# Designing a minibinder for RNA polymerase subunit beta

The target comes from DNA-directed RNA polymerase subunit beta of Nocardia.

Target sequence: MAARHSFLTYRETYGFPVTLTGRQVVLQVGTVGVVTMPEPVGSVVQNLLQPAQLAGPVFADPKAGRWVFLVDGVPGISPAQQVILGEVGVRIPARAEEIALPLLSESGTGPGDERRWLWPPGYELPQPGAFLAEVLGAARRFDLRERVRALSW

Starting binder: MSPEEAARIVREHRPKILEMLDSHMRFGEPPPGLEDFPPDSPNFQEFAEAARAKGMSEEEIQEIREGLR

Predicted complex (target, then binder):
Amino acid sequence: MAARHSFLTYRETYGFPVTLTGRQVVLQVGTVGVVTMPEPVGSVVQNLLQPAQLAGPVFADPKAGRWVFLVDGVPGISPAQQVILGEVGVRIPARAEEIALPLLSESGTGPGDERRWLWPPGYELPQPGAFLAEVLGAARRFDLRERVRALSW
Amino acid sequence: MSPEEAARIVREHRPKILEMLDSHMRFGEPPPGLEDFPPDSPNFQEFAEAARAKGMSEEEIQEIREGLR
Repeated sequence: MAARHSFLTYRETYGFPVTLTGRQVVLQVGTVGVVTMPEPVGSVVQNLLQPAQLAGPVFADPKAGRWVFLVDGVPGISPAQQVILGEVGVRIPARAEEIALPLLSESGTGPGDERRWLWPPGYELPQPGAFLAEVLGAARRFDLRERVRALSW
Repeated sequence: MSPEEAARIVREHRPKILEMLDSHMRFGEPPPGLEDFPPDSPNFQEFAEAARAKGMSEEEIQEIREGLR
């Protein structure tokens, strides 16, 4: 019941390419791209996105300890960028990968490990290149902080 | 600058640099009360010299400077 309602809403209201699989609504990565990262990285990225007017839909996946950002297509990345992103735990699912979405009728009655929207799915999807630039900026800030912390050696 | 002097200066200034970087990363603004540590201040210049002596590149120092604006 809740999954069918969420499926119809994701497909019809938001235009997301979703399928209903058992009790889950699953996004097919492609025209909607996904970038995932650990929660601490995600909070920094979100703070960079807002002044750049690139804030878009993001949900928490507490079981994985990750934030999941939606973008307007799969970002292209170079091998060098993949190394930088991998060091901070950023992943970019490939086309045709499946990502489970939060159920929209949930009001927090279940365990605290359910997926939940932090920024609603109705927000405009940011352009993937501009979004990736902000994620790389965040990754560089984590690297700089570690370099400063390590200087005493 | 001697290695001992560089280590002392890094130890003295590092907590403030880290606090400022963390605040900029988390909130997009410096923490209150750190007006005496802007990137063009004598305190930052002293940190930069010590960091250079510890092997930090000019490019990395400039990136820290820009992260503290």

All structures and binding outcomes here are computational predictions, and none has been measured.

1. The first candidate makes the change I64F, putting an aromatic ring in the binder's third helix. The starting binder has no reliable placement on the target, so I64 has no known partners. According to the prediction, I64F makes the binder worse at holding the target. The placement remains uncertain, leaving no contacts to explain why, and the starting binder stays as the parent sequence.

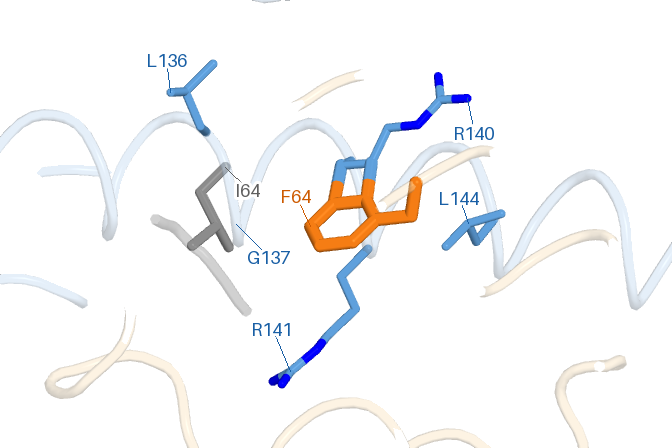
I64F near target L136, G137, R140, R141 and L144, with the old binder overlaid on the new pose, the old side chain gray, the new one orange and target residues blue. These views use one predicted model apiece and draw its polar contacts as dashes; the text goes by what most predictions agree on, which may be fewer bonds.

2. Next door, E63L swaps an acidic side chain for a hydrophobic one. With E63L, the modelled binder appears to bind the target less tightly. Neither residue has contacts that can be trusted, and the change is dropped.

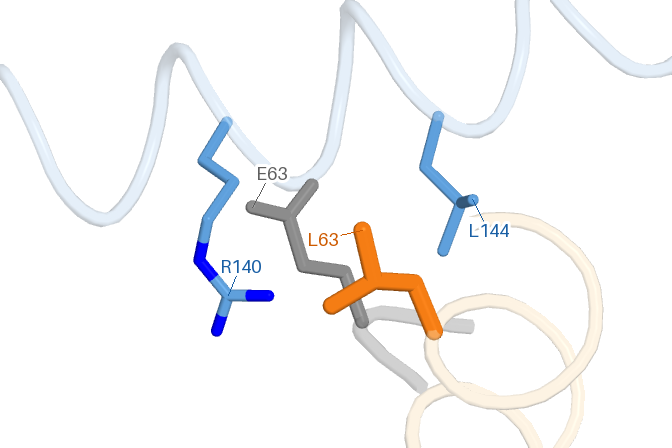
E63L with target R140 and L144.

3. This candidate combines E63L and I64F. In this binder, the pair is predicted to reduce binding. There is still no dependable arrangement to interpret, and the parent sequence stands.

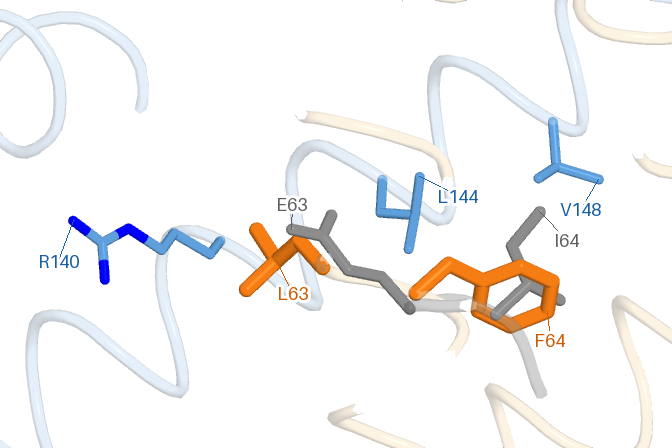
I64F and E63L with target R140, L144 and V148.

4. F27E replaces a ring in the first helix, its partners also unknown, with an acid. With F27E, this binder is expected to grip the target worse. Where it sits remains unclear, as does the cause, and F27 stays.

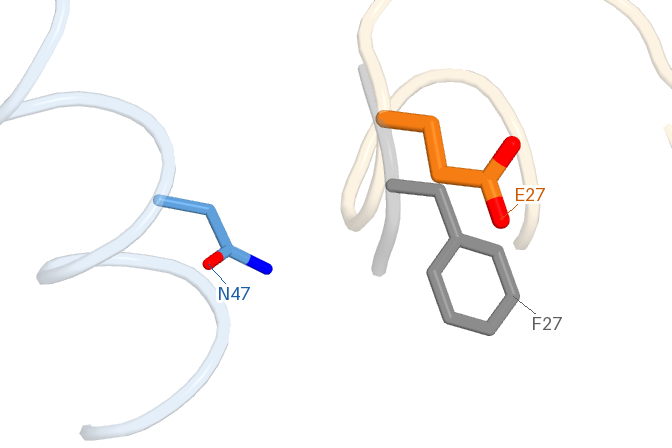
F27E with target N47.

5. Three changes come together: P3D and H24I in the first helix, and A51L in the second. The prediction is that they make the binder better at holding the target. It now has a credible placement, with L51 resting against target W153, I24 grazing target R141 and D3 making no lasting contact. The added hydrophobic surface may help seat the binder, but no single change can be credited. All three enter the parent sequence.

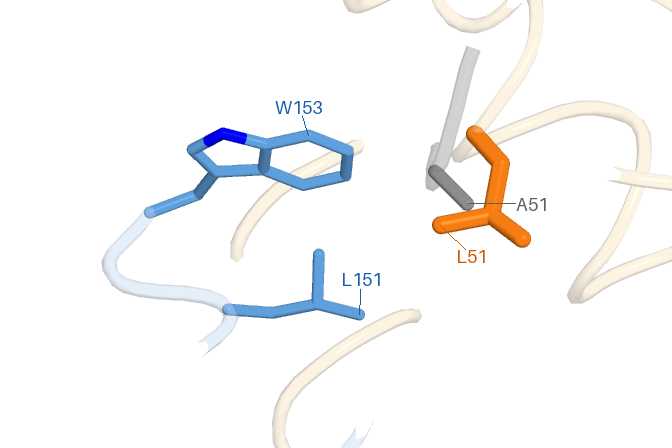
A51L with target L151 and W153.

6. R11L removes a positive charge from the first helix, where R11 lightly touches target W153. With R11L, the binder appears in the model to bind about as tightly. Leucine keeps that light touch, and binder R14 gains a hydrogen bond to the backbone of target R149. The charge at position 11 seems dispensable, but the change is not kept.

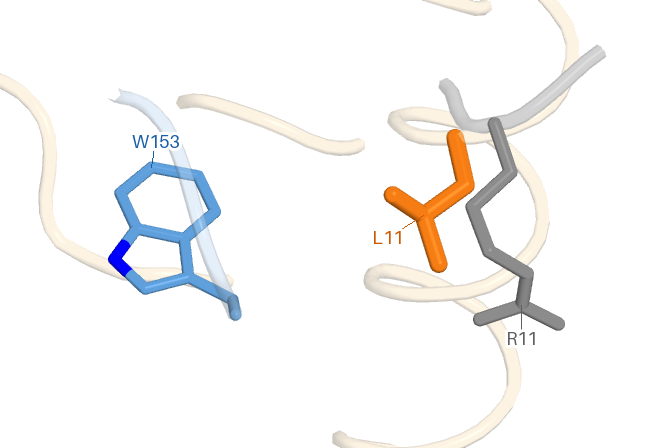
R11L with target W153.

7. P38R replaces a loop proline that has no regular contact with the target. In this binder, P38R boosts predicted binding. The arginine finds no regular partner either, so the contacts do not explain the gain. R38 joins the parent sequence.

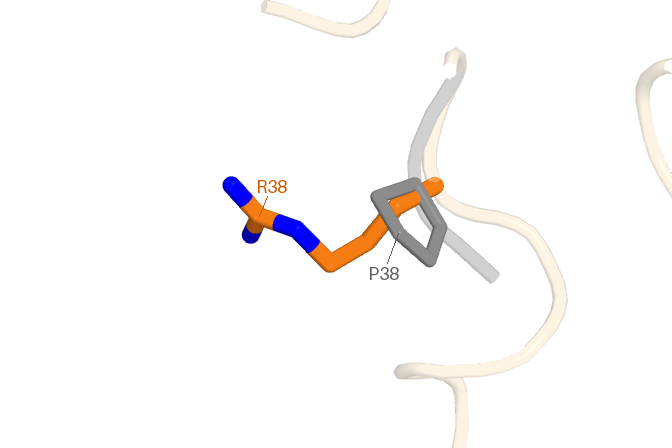
P38R, with the old binder overlaid on the new pose and no target residue near enough to draw.

8. I17R puts a long, charged side chain in the first helix, where isoleucine brushes target V148. With I17R, this binder is predicted to grip the target far worse. It loses its defined placement, probably because a charge is poorly suited to the nonpolar surface around that valine. I17 stays.

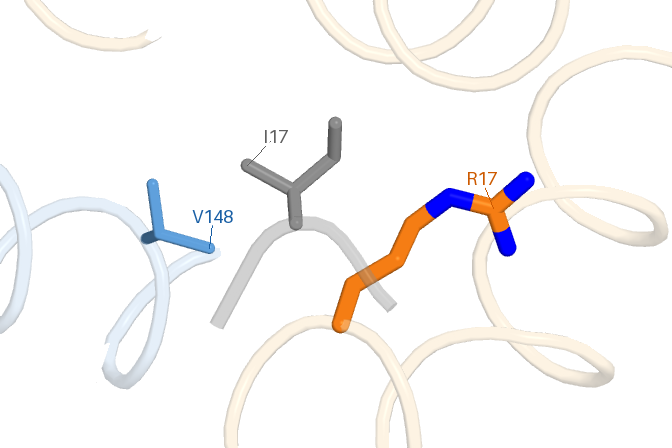
I17R with target V148.

9. This candidate pairs R14E with G67Q. In the first helix, R14 lies against target V148 and L151 and hydrogen-bonds to the L151 backbone. In the third, the backbone of G67 bonds to target R141. According to the prediction, the pair makes the binder far worse at holding the target, and it can no longer be placed reliably. Glutamate cannot donate arginine's hydrogen bonds, and glutamine may crowd a close approach that glycine allows. Either or both could be responsible, and neither is kept.

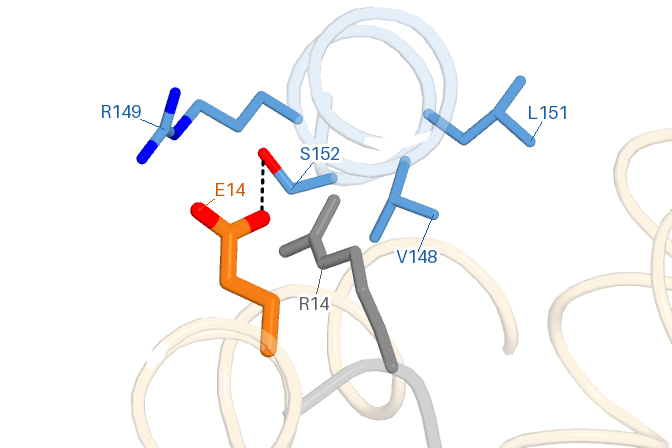
R14E with target V148, R149, L151 and S152.

10. I64F returns, now in a parent sequence whose I64 sits against target L144 and V148. With I64F, the modelled binder appears to bind more tightly. The ring keeps both partners. Elsewhere, binder I17 settles onto target V148 and the backbone of binder M25 bonds to target N47, while binder L18 loses its packing against target R145. The larger side chain probably fills this hydrophobic patch better, a benefit that may depend on the binder already being seated, given the first candidate's result. F64 is carried forward.

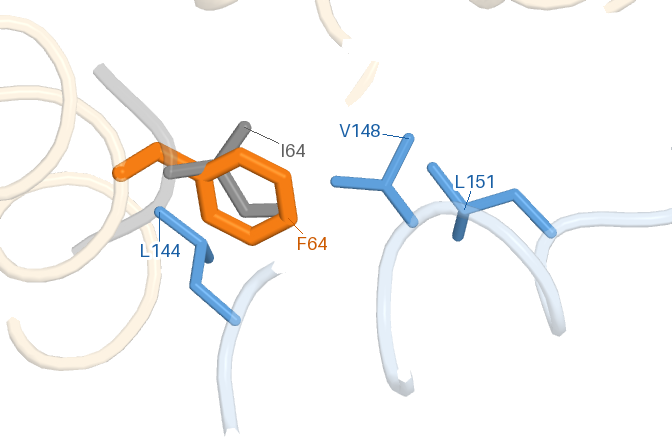
I64F with target L144, V148 and L151.

11. M56V shortens a loop residue that only skims target W153. In this binder, M56V leaves computed binding essentially unaltered. Valine makes fuller contact with W153, and binder E60 comes to rest against target R147. These added contacts bring no clear benefit, and M56 remains.

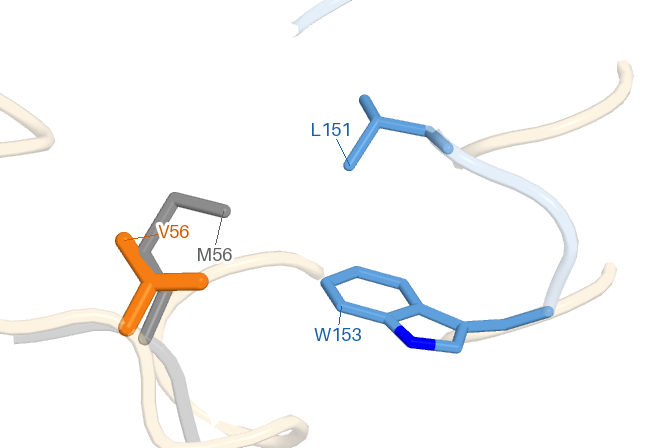
M56V with target L151 and W153.

12. E66K reverses a charge in the third helix, where the glutamate just reaches target R141. With E66K, this binder is expected to grip the target about the same. Lysine grazes target R140 and R141, while binder E63 gains a salt bridge to R140. That bridge might offset the cost of a positive charge near arginines. The parent sequence is unchanged.

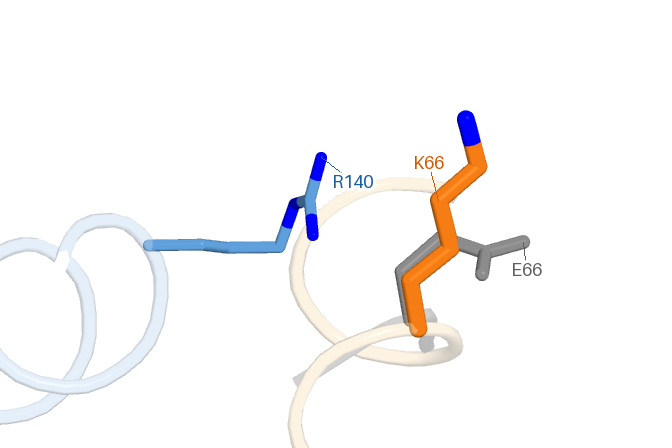
E66K with target R140.

13. E63S and F64V shrink two neighbours in the third helix. E63 lightly touches target L144, while F64 presses against L144 and V148. The prediction has this pair making the binder worse at holding the target. S63 keeps its light touch, but V64 packs against only L144, and binder I17 also loses its packing with V148. Poorer coverage of that valine is a likely cause, though the serine may contribute. Both changes are dropped.

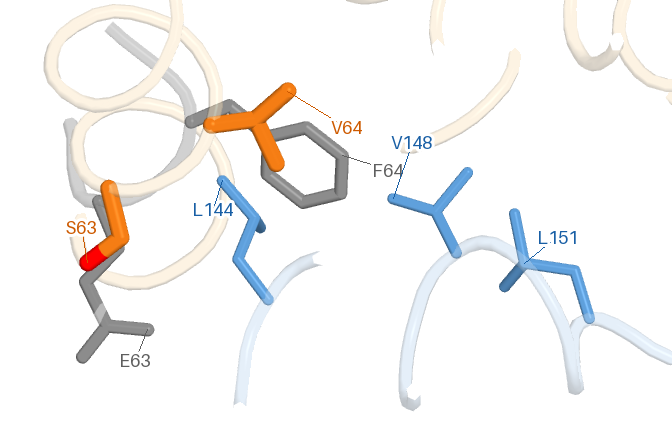
F64V and E63S with target L144, V148 and L151.

14. Next come R11Y in the first helix and E60T in the third. In the current parent sequence, R11 lies against target W153 and hydrogen-bonds to its backbone, while E60 brushes target R147. With both changes, the binder appears in the prediction to bind about as tightly. Y11 has no stable contact and binder R14 loses its packing against target L151, but T60 forms a hydrogen bond to R147. The losses and the gain may cancel, and neither change is adopted.

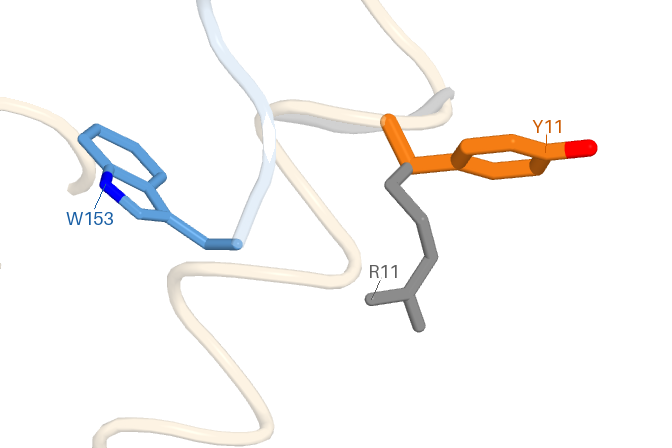
R11Y with target W153.

15. S41G alters a loop residue with no steady partner, and E63L replaces the glutamate that skims target L144. In this binder, the pair is predicted to boost binding. G41 makes no lasting contact, and L63 lightly touches target R140 and L144. Leucine may suit the edge of the hydrophobic patch once the binder is seated, unlike in the starting design, or glycine may relax the loop. The effects cannot be separated, and both changes are kept.

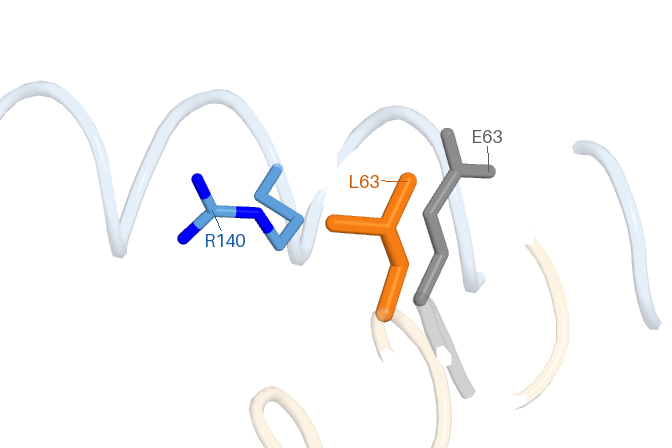
E63L with target R140.

16. E29R reverses the charge of a loop residue that makes no consistent contact with the target. With E29R, this binder is computed to grip the target better. R29 has no consistent partner either, so the interface offers no direct explanation. It becomes part of the parent sequence.

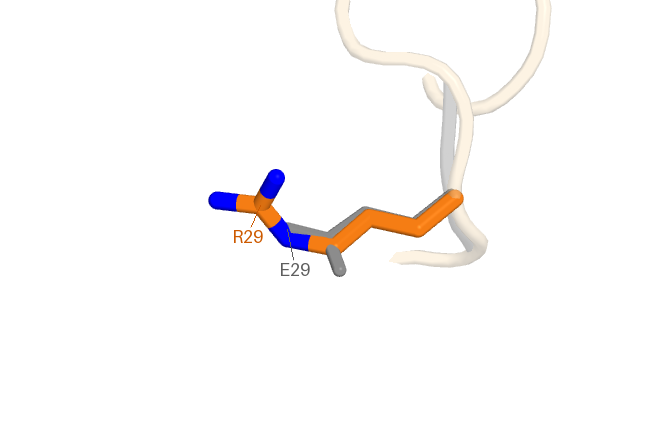
E29R, with no target residue close enough to show.

17. M25Q and F27Y make the end of the first helix more polar. M25 nestles among target V44, R141, F142 and R145, with its backbone bonded to target N47, which F27 also grazes. According to the prediction, these changes make the binder far worse at holding the target. Q25 keeps V44 and R141 and bonds to the backbone of target A138, but loses F142, R145 and N47. Y27 has no stable contact. Binder I17 and L51 lose their packing against target V148 and L151, and the backbone bond from binder E66 to R141 disappears. Glutamine is probably too polar for methionine's niche, though the tyrosine may share the blame. Neither is kept.

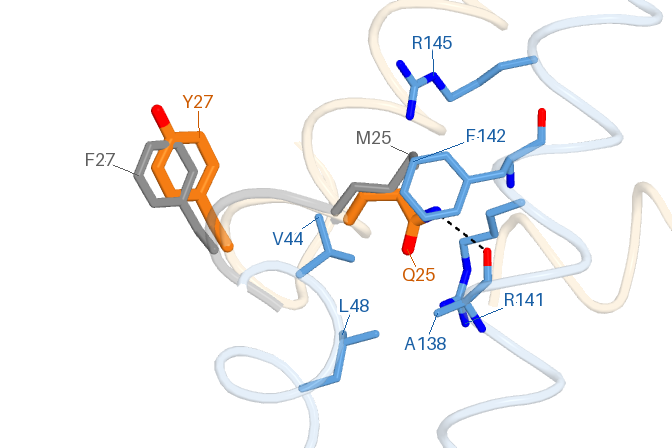
M25Q and F27Y with target V44, L48, A138, R141, F142 and R145.

18. E66D shortens the third-helix acid whose backbone hydrogen-bonds to target R141. With E66D, the modelled binder appears to bind about as tightly. The bond survives, plausibly because it does not use the side chain, and binder L21 gains contact with R141. The parent sequence keeps E66.

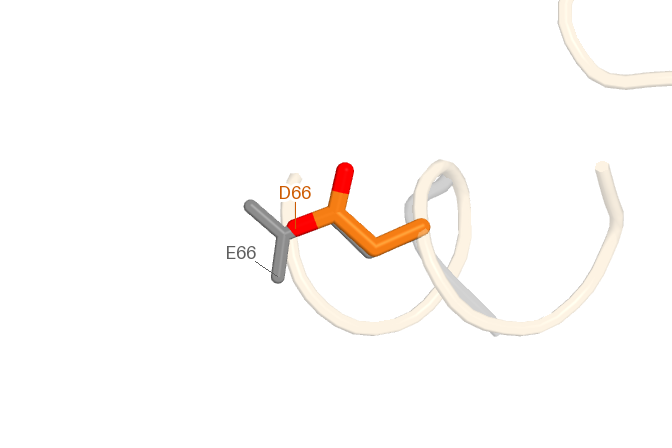
E66D, with no target residue near enough to draw.

The best design is candidate 16, which carries P3D, H24I, E29R, P38R, S41G, A51L, E63L and I64F. It is predicted to bind far better than the starting binder, and its interface is modelled with confidence.

Final binder: MSDEEAARIVREHRPKILEMLDSIMRFGRPPPGLEDFRPDGPNFQEFAEALRAKGMSEEEIQLFREGLR

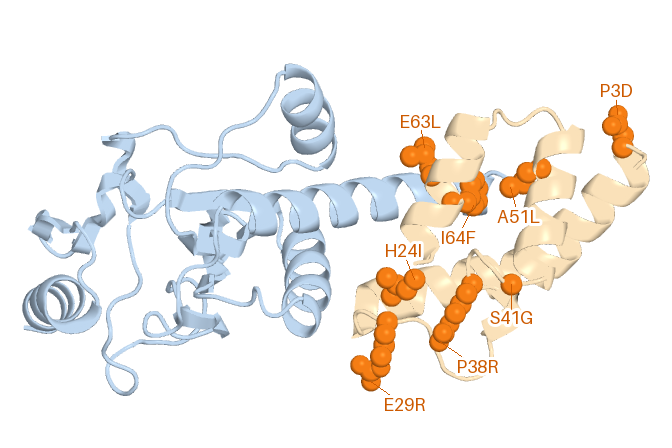
The whole final complex, with the target pale blue, the binder pale orange and side chains that differ from the start as orange spheres.

For this target, the predictions favor hydrophobic side chains along the helix bearing L144 and V148. Binder F64 covers both, supported by I17, L18 and L21. At one end of the interface, binder M25 fits among target V44, R141, F142 and R145. At the other, binder V10 and L51 meet target L151, while V10, R11 and K54 lie against target W153.

Polar contacts complete the modelled interface. Binder R14 donates hydrogen bonds to the backbone of target V148, R149 and L151, and binder E60 forms a salt bridge with target R147. The binder's own backbone bonds to target N47 from positions 25 and 26, and to target R141 from positions 66 and 67.

Binder positions 11, 56, 60 and 66 tolerate the changes tried, and arginines at loop positions 29 and 38 are favored for reasons the contacts do not reveal. The predictions argue against arginine at 17. Less certainly, since these changes came in pairs, they also argue against an acid at 14, a polar residue at 25, a small one at 64 and a bulky one at 67. Once the binder is seated, they favor a ring at 64 and keeping R14, I17, M25 and G67.